User: The target is a Retropepsins domain-containing protein from an uncultured archaeon.

Target sequence: MNPEIYYDYVDSDPVVPVRIIASSISNKYLAFLDTGSDGIAIPRELWEKLELSQNYPVRIQSVTGLSWSYIDTIMIEIFGDKHEVPAVMSDDPEILIGMEILKKYIVCFDGIKKRVAVRKS

Starting minibinder: REVDKAEIKEKIGDEDATIEAVFEAPPDDDDEDELDAHIFVRDSNGKLKLYRLRPDGSIELLRER

All structures and outcomes here are computed predictions, assessed at the binding interface, rather than measurements.

What does D30P/R63Q do to the binder?

Advisor: Predicted affinity rises, making this variant the running best. Binder Arg63 forms a salt bridge with target Asp72; the neutral Gln63 instead hydrogen-bonds to target Asp72 and Thr73. Binder Leu62 also gains a backbone hydrogen bond to target Tyr56. Loop position 30 has no lasting target contact, though proline may stiffen the loop, so either substitution could contribute.

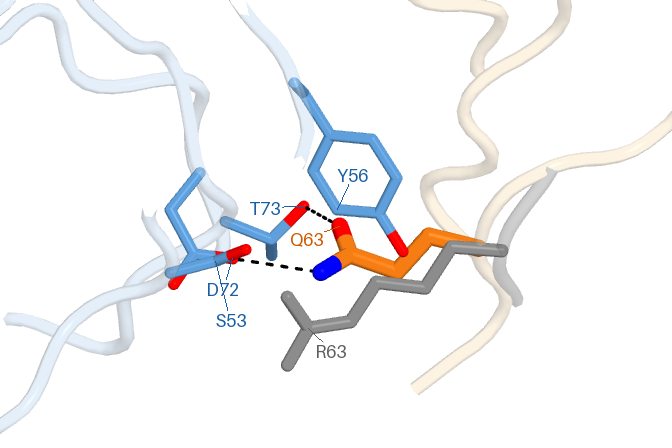
R63Q, with the old side chain gray, the new one orange, and target residues including Tyr56, Asp72 and Thr73 blue. Here and below, any dashes link polar atoms that lie close in one sampled model; the text goes by what most predictions agree on, which may be fewer bonds.

User: What about F23L/L35Q?

Advisor: It scores far below the running best. Binder Phe23, on the first strand, rests against target Val58 and Ile71, while loop residue Leu35 only grazes target Arg59 and Trp68. Leucine may cover that hydrophobic patch less well than a ring, but the variant has no reliable placement to confirm this.

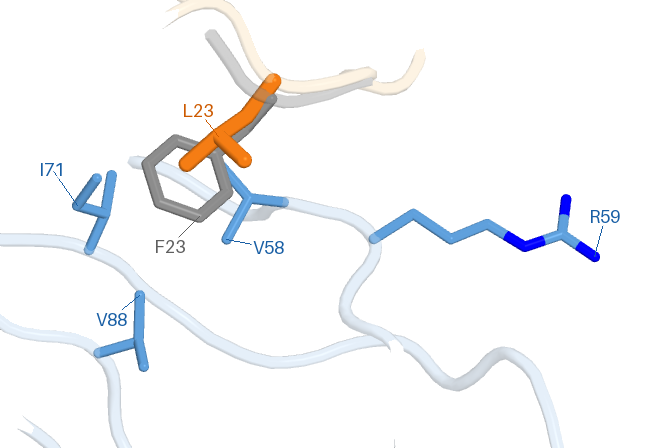
F23L beside target Val58, Ile71 and Val88.

User: And P26M/L35Y/H38I?

Advisor: Predicted affinity falls sharply. Binder Met26 gains a backbone hydrogen bond with target Pro57, and Tyr35 hydrogen-bonds to target Arg59. On the binder's second strand, however, Ile38 lacks histidine's contacts with target Pro57 and Val58, and binder Leu50, Leu62 and Gln63 lose interactions with target Ile71 or Tyr56. No single substitution can be blamed.

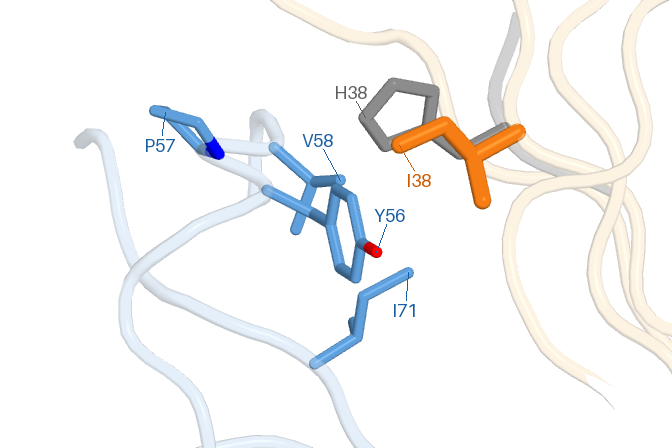
H38I among target Tyr56, Pro57, Val58 and Ile71.

User: How does A25Y/R42Y/L62I fare?

Advisor: It comes out far behind in the prediction, with no dependable bound structure. In the running best, binder Arg42 hydrogen-bonds to the backbone of target Glu84, Leu62 lies against target Tyr56, and Ala25 brushes target Pro57, Val58 and Trp68. Tyrosine may be too large for alanine's space.

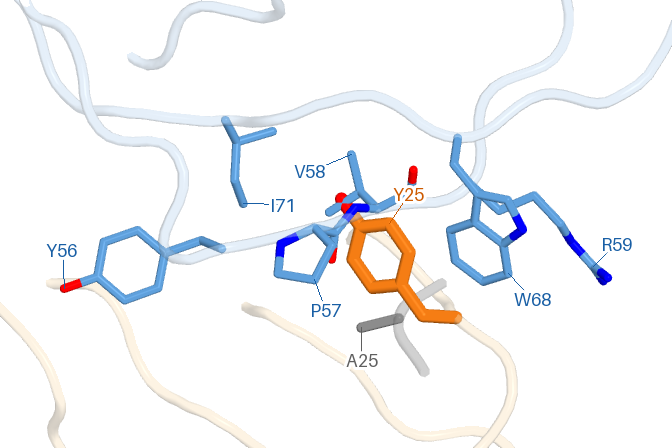
A25Y laid onto the earlier design's pose, near target Pro57, Val58 and Trp68.

User: What happens with L48I/L50I/Q63V?

Advisor: Predicted affinity decreases greatly, and the binder's position becomes uncertain. On its third strand, Leu48 normally covers target Thr73, Glu84, Val85 and Pro86, and Leu50 meets target Tyr56 and Ile71. Isoleucine branches nearer the backbone and may fit poorly, while valine cannot make the side-chain hydrogen bonds of binder Gln63.

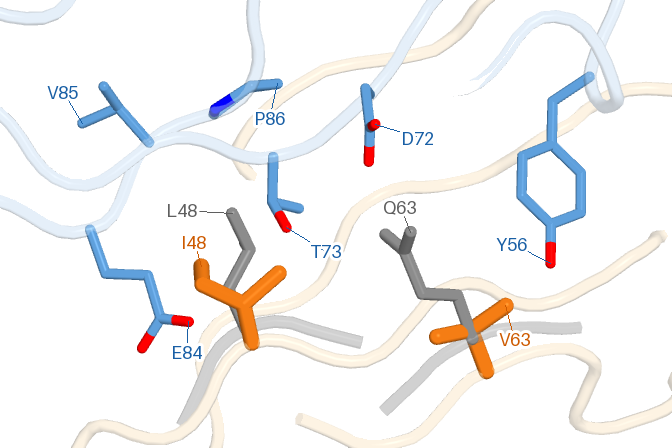
L48I and Q63V with target Tyr56, Asp72, Thr73 and Pro86.

User: And F23L/A25G/P26A?

Advisor: This variant scores far below the running best and cannot be placed reliably. It shrinks both binder Phe23 and Pro26, the loop residue that sits against target Pro57 and Trp68. Less hydrophobic surface and a floppier backbone are plausible causes.

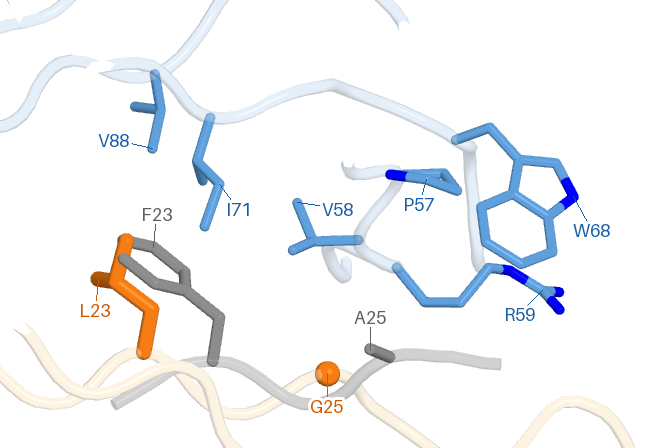
F23L and A25G near target Pro57, Val58, Trp68 and Ile71.

User: What does E20T/E24Q/P26A give?

Advisor: A large fall in predicted affinity. Binder Thr20 removes a negative charge beside target Glu100, which gains a salt bridge with binder Arg42. But binder Gln24, while still pairing with the backbone of target Arg59, loses the salt bridge to it. Ala26 keeps proline's partners, yet binder His38, Leu48 and Gln63 shed contacts. The losses apparently outweigh the gains.

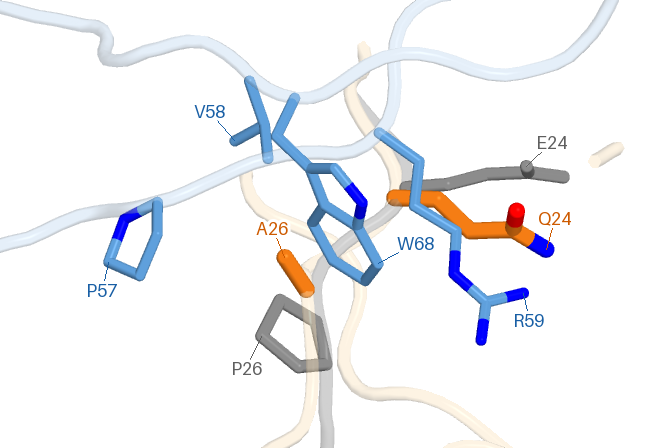
P26A and E24Q beside target Pro57, Arg59 and Trp68.

User: How about E24D/L35Y/K47T?

Advisor: It falls far behind in the prediction. Binder Asp24 keeps the salt bridge to target Arg59, Tyr35 hydrogen-bonds to the backbone of target Pro57, and Thr47 gives up a faint contact with target Glu84. Binder Leu48 and Leu62 lose their backbone hydrogen bonds to the target, perhaps because the sheet shifts.

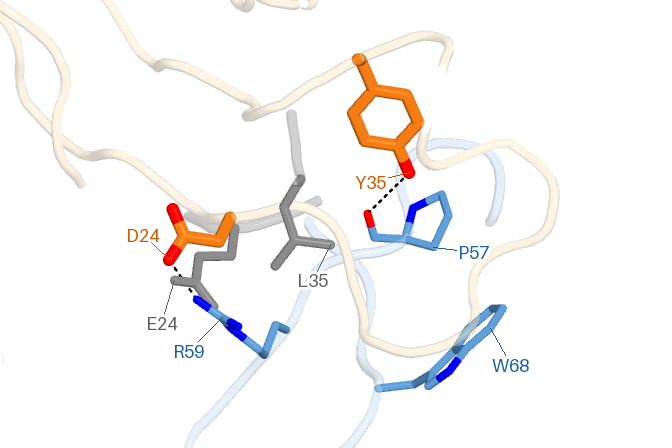
E24D and L35Y with target Pro57, Arg59 and Trp68.

User: And A25V/L35W/L48H?

Advisor: Predicted affinity falls steeply, and no trustworthy complex emerges. Binder positions 25 and 35 both grow near target Trp68, while a polar histidine replaces Leu48 against target Val85 and Pro86. Crowding or poorer hydrophobic packing could be responsible.

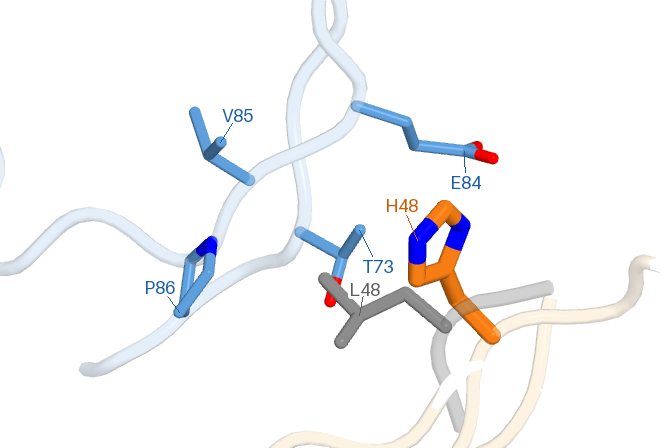
L48H by target Thr73, Glu84, Val85 and Pro86.

User: What of A25W/L50V?

Advisor: It scores far below the running best, with its binding mode unresolved. Tryptophan may overfill the space by target Pro57 and Trp68, and valine may be too short to reach target Tyr56 and Ile71.

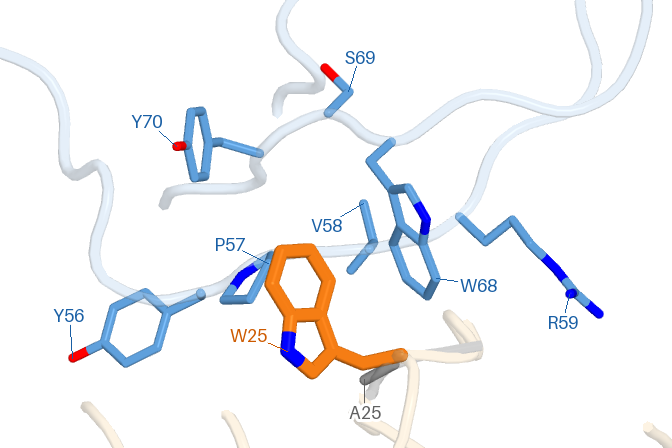
A25W laid onto the earlier design's pose, by target Pro57, Val58 and Trp68.

User: And A25F/G46N?

Advisor: Predicted affinity decreases sharply, again without a credible placement. Binder Gly46 only skims target Glu84, though glycine may matter to the fold. Every enlargement of binder Ala25 has accompanied a large loss, suggesting limited room, but none is tested alone.

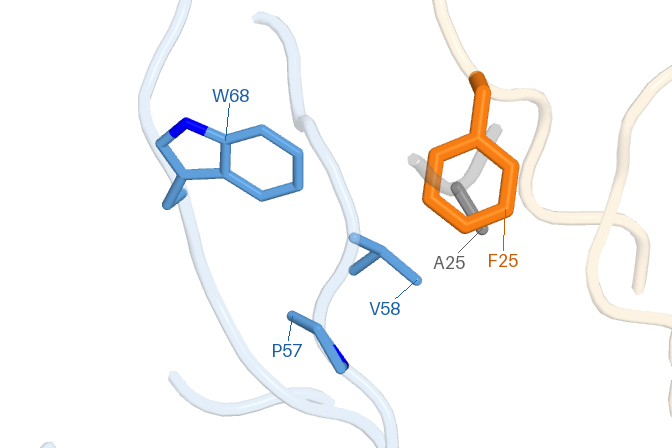
A25F near target Pro57, Val58 and Trp68.

User: How does E24Y/L35F/F40Y compare?

Advisor: It comes out far behind in the prediction, and its contacts cannot be read reliably. Tyrosine at binder position 24 lacks the charge that complements target Arg59. Binder Phe40, on the second strand, presses against target Ile71, Asp72 and Pro86, where an added hydroxyl may be hard to bury.

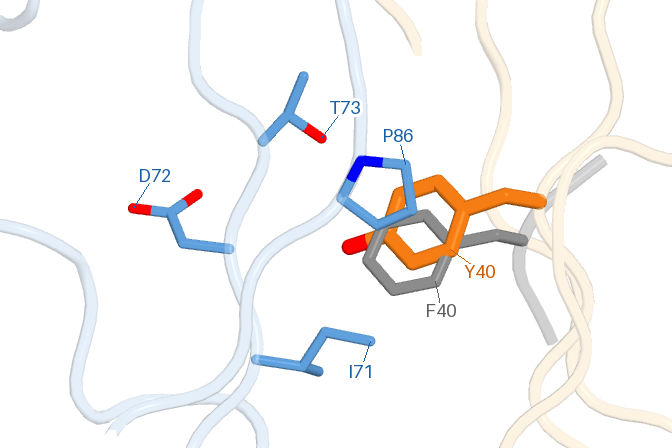
F40Y with target Ile71, Asp72 and Pro86.

User: What about F23G/A25Y/F40R?

Advisor: Predicted affinity falls a long way, leaving no settled arrangement. Both binder phenylalanines that meet target Ile71 are gone, one leaving no side chain and the other replaced by a charge. That probably dismantles the hydrophobic centre of the interface, and Tyr25 may add crowding.

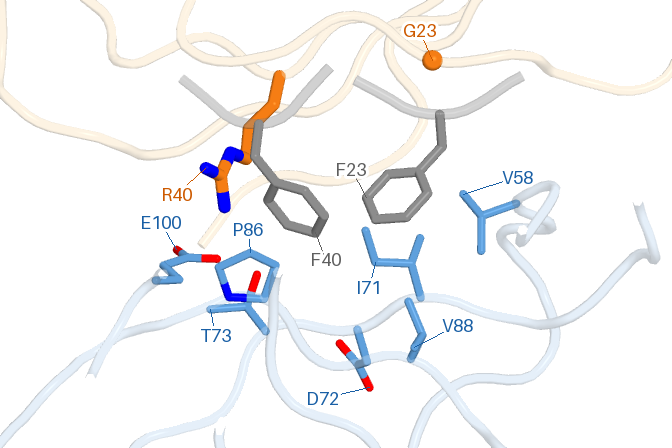
F40R and F23G around target Val58, Ile71 and Pro86.

User: And E24Y/L35R/R65L?

Advisor: This one scores far below the running best, with an uncertain pose. It removes the charges behind the salt bridges from binder Glu24 to target Arg59 and from binder Arg65 to target Asp72. The new Arg35 might also repel target Arg59.

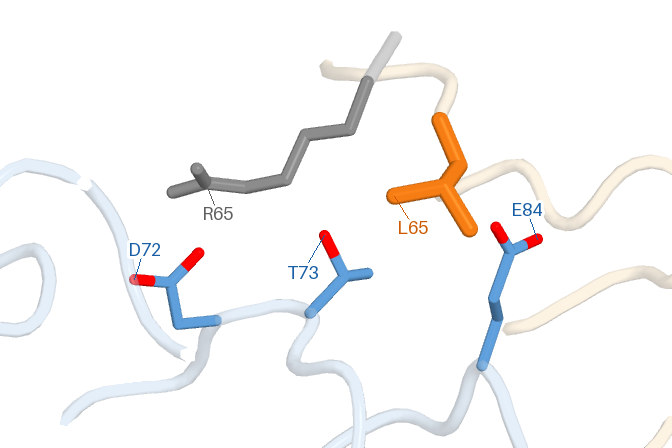
R65L beside target Asp72, Thr73 and Glu84.

User: What comes of P26L/F40L/L48R?

Advisor: A large decrease in predicted affinity, and no convincing complex. The binder loses the rigid proline by target Trp68 and an aromatic ring on target Ile71, and gains a charge facing target Val85 and Pro86. Any of these could spoil the fit.

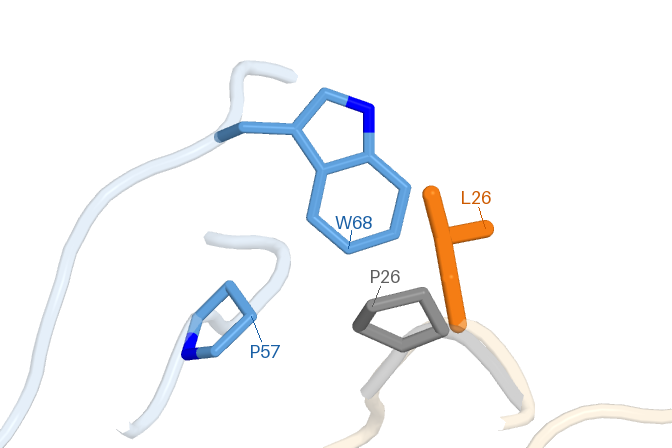
P26L laid onto the earlier design's pose, with target Pro57 and Trp68.

User: How about E20D/L35F/K47R?

Advisor: It lands far behind in the prediction. Binder Asp20 still holds a negative charge near target Glu100, Phe35 finds no lasting partner, and Arg47 only brushes target Glu84. Binder Glu24 loses its packing against target Arg59, while Arg65 gains a salt bridge with target Glu84. These modest changes do not explain so large a loss.

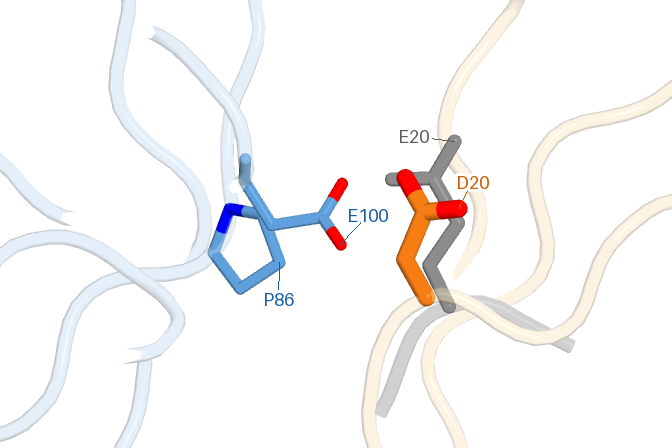
E20D near target Pro86 and Glu100.

User: And E20V/A21Q/D28S?

Advisor: Predicted affinity increases, and this becomes the running best. On the binder's first strand, Val20 replaces the acid beside target Glu100 and nestles against that residue and target Pro86. Binder Gln21 also reaches target Pro86, and Arg42 gains a salt bridge with target Glu100. Loop position 28 stays off the interface. Reduced repulsion and added packing probably help, though their shares cannot be separated.

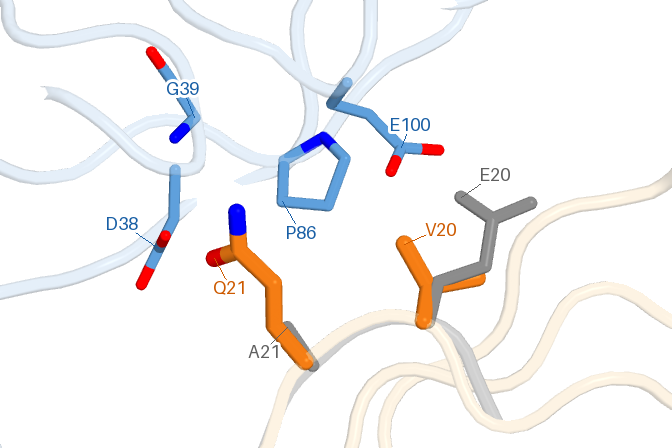
E20V and A21Q near target Pro86 and Glu100.

User: What does K5P/E32S/H38A do?

Advisor: It scores above the running best and takes its place. Binder His38 touches target Tyr56, Pro57, Val58 and Ile71 and hydrogen-bonds to the backbone of that proline, whereas Ala38 just grazes target Val58 and Ile71. Binder positions 5, in the helix, and 32, in a loop, have no stable target contact before or after. The contacts do not explain the gain.

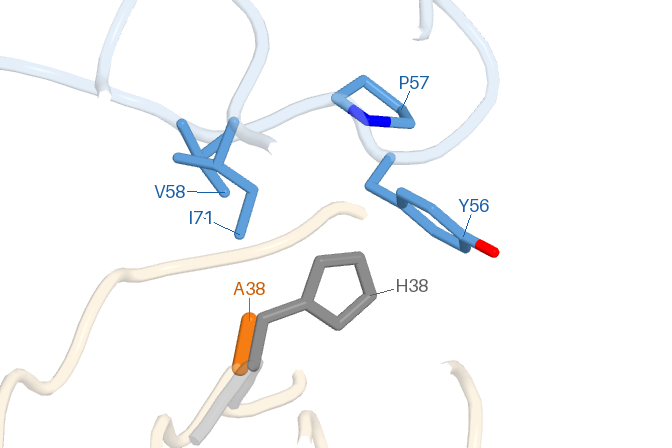
H38A among target Tyr56, Pro57, Val58 and Ile71.

User: And F40L/L48W/Q63M?

Advisor: Predicted affinity falls sharply. Binder Leu40 no longer reaches target Asp72, Trp48 loses leucine's packing against target Thr73, Glu84 and Val85, and Met63 gives up glutamine's hydrogen bonds. Binder Val20 and Gln21 also leave target Pro86, and Arg42 loses its hydrogen bond to target Glu84. New contacts, such as binder Phe23 with target Ile60, apparently fail to compensate.

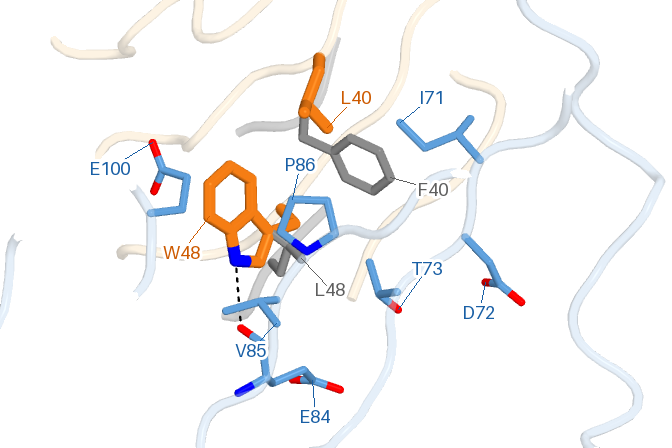
L48W and F40L with target Ile71, Asp72, Glu84 and Pro86.

User: Which design is best overall?

Advisor: The one combining D30P/R63Q, E20V/A21Q/D28S and K5P/E32S/H38A, which comes out far ahead of the start in the prediction.

Final sequence: REVDPAEIKEKIGDEDATIVQVFEAPPSDPDSDELDAAIFVRDSNGKLKLYRLRPDGSIELLQER

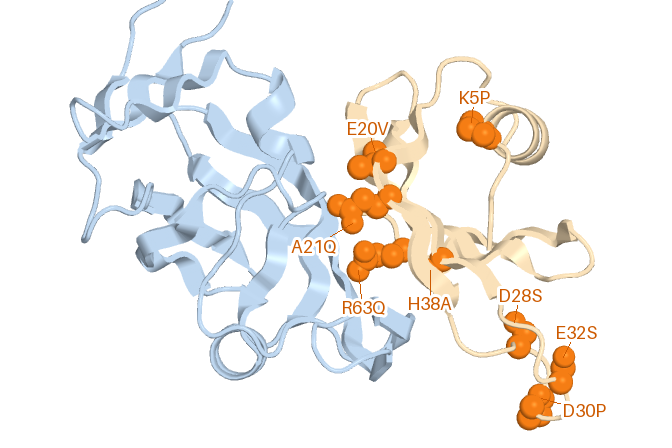
The final complex, with the target pale blue, the binder pale orange and side chains that differ from the start as orange spheres.

User: What does this target want from a binder?

Advisor: The predictions favor a hydrophobic sheet face: binder Phe23 and Phe40 around target Ile71, Leu48 over target Val85 and Pro86, and Leu50 and Leu62 against target Tyr56, with loop residue Pro26 beside target Trp68.

Around that face they favor matched polar groups: binder Glu24 pairing with target Arg59 through both backbone and charge, Arg42 reaching target Glu84 and Glu100, and Gln63 and Arg65 engaging target Asp72 and Thr73. Uncharged binder Val20 and Gln21 appear to suit the area by target Pro86, and alanine suffices at binder position 38.

They argue against enlarging binder Ala25, replacing the central phenylalanines or leucines, removing the charge of Glu24, or keeping an acid beside target Glu100. Every variant altering binder Leu35 also falls behind, even when it adds a hydrogen bond. Because all substitutions come in groups, these preferences for individual positions remain inferences.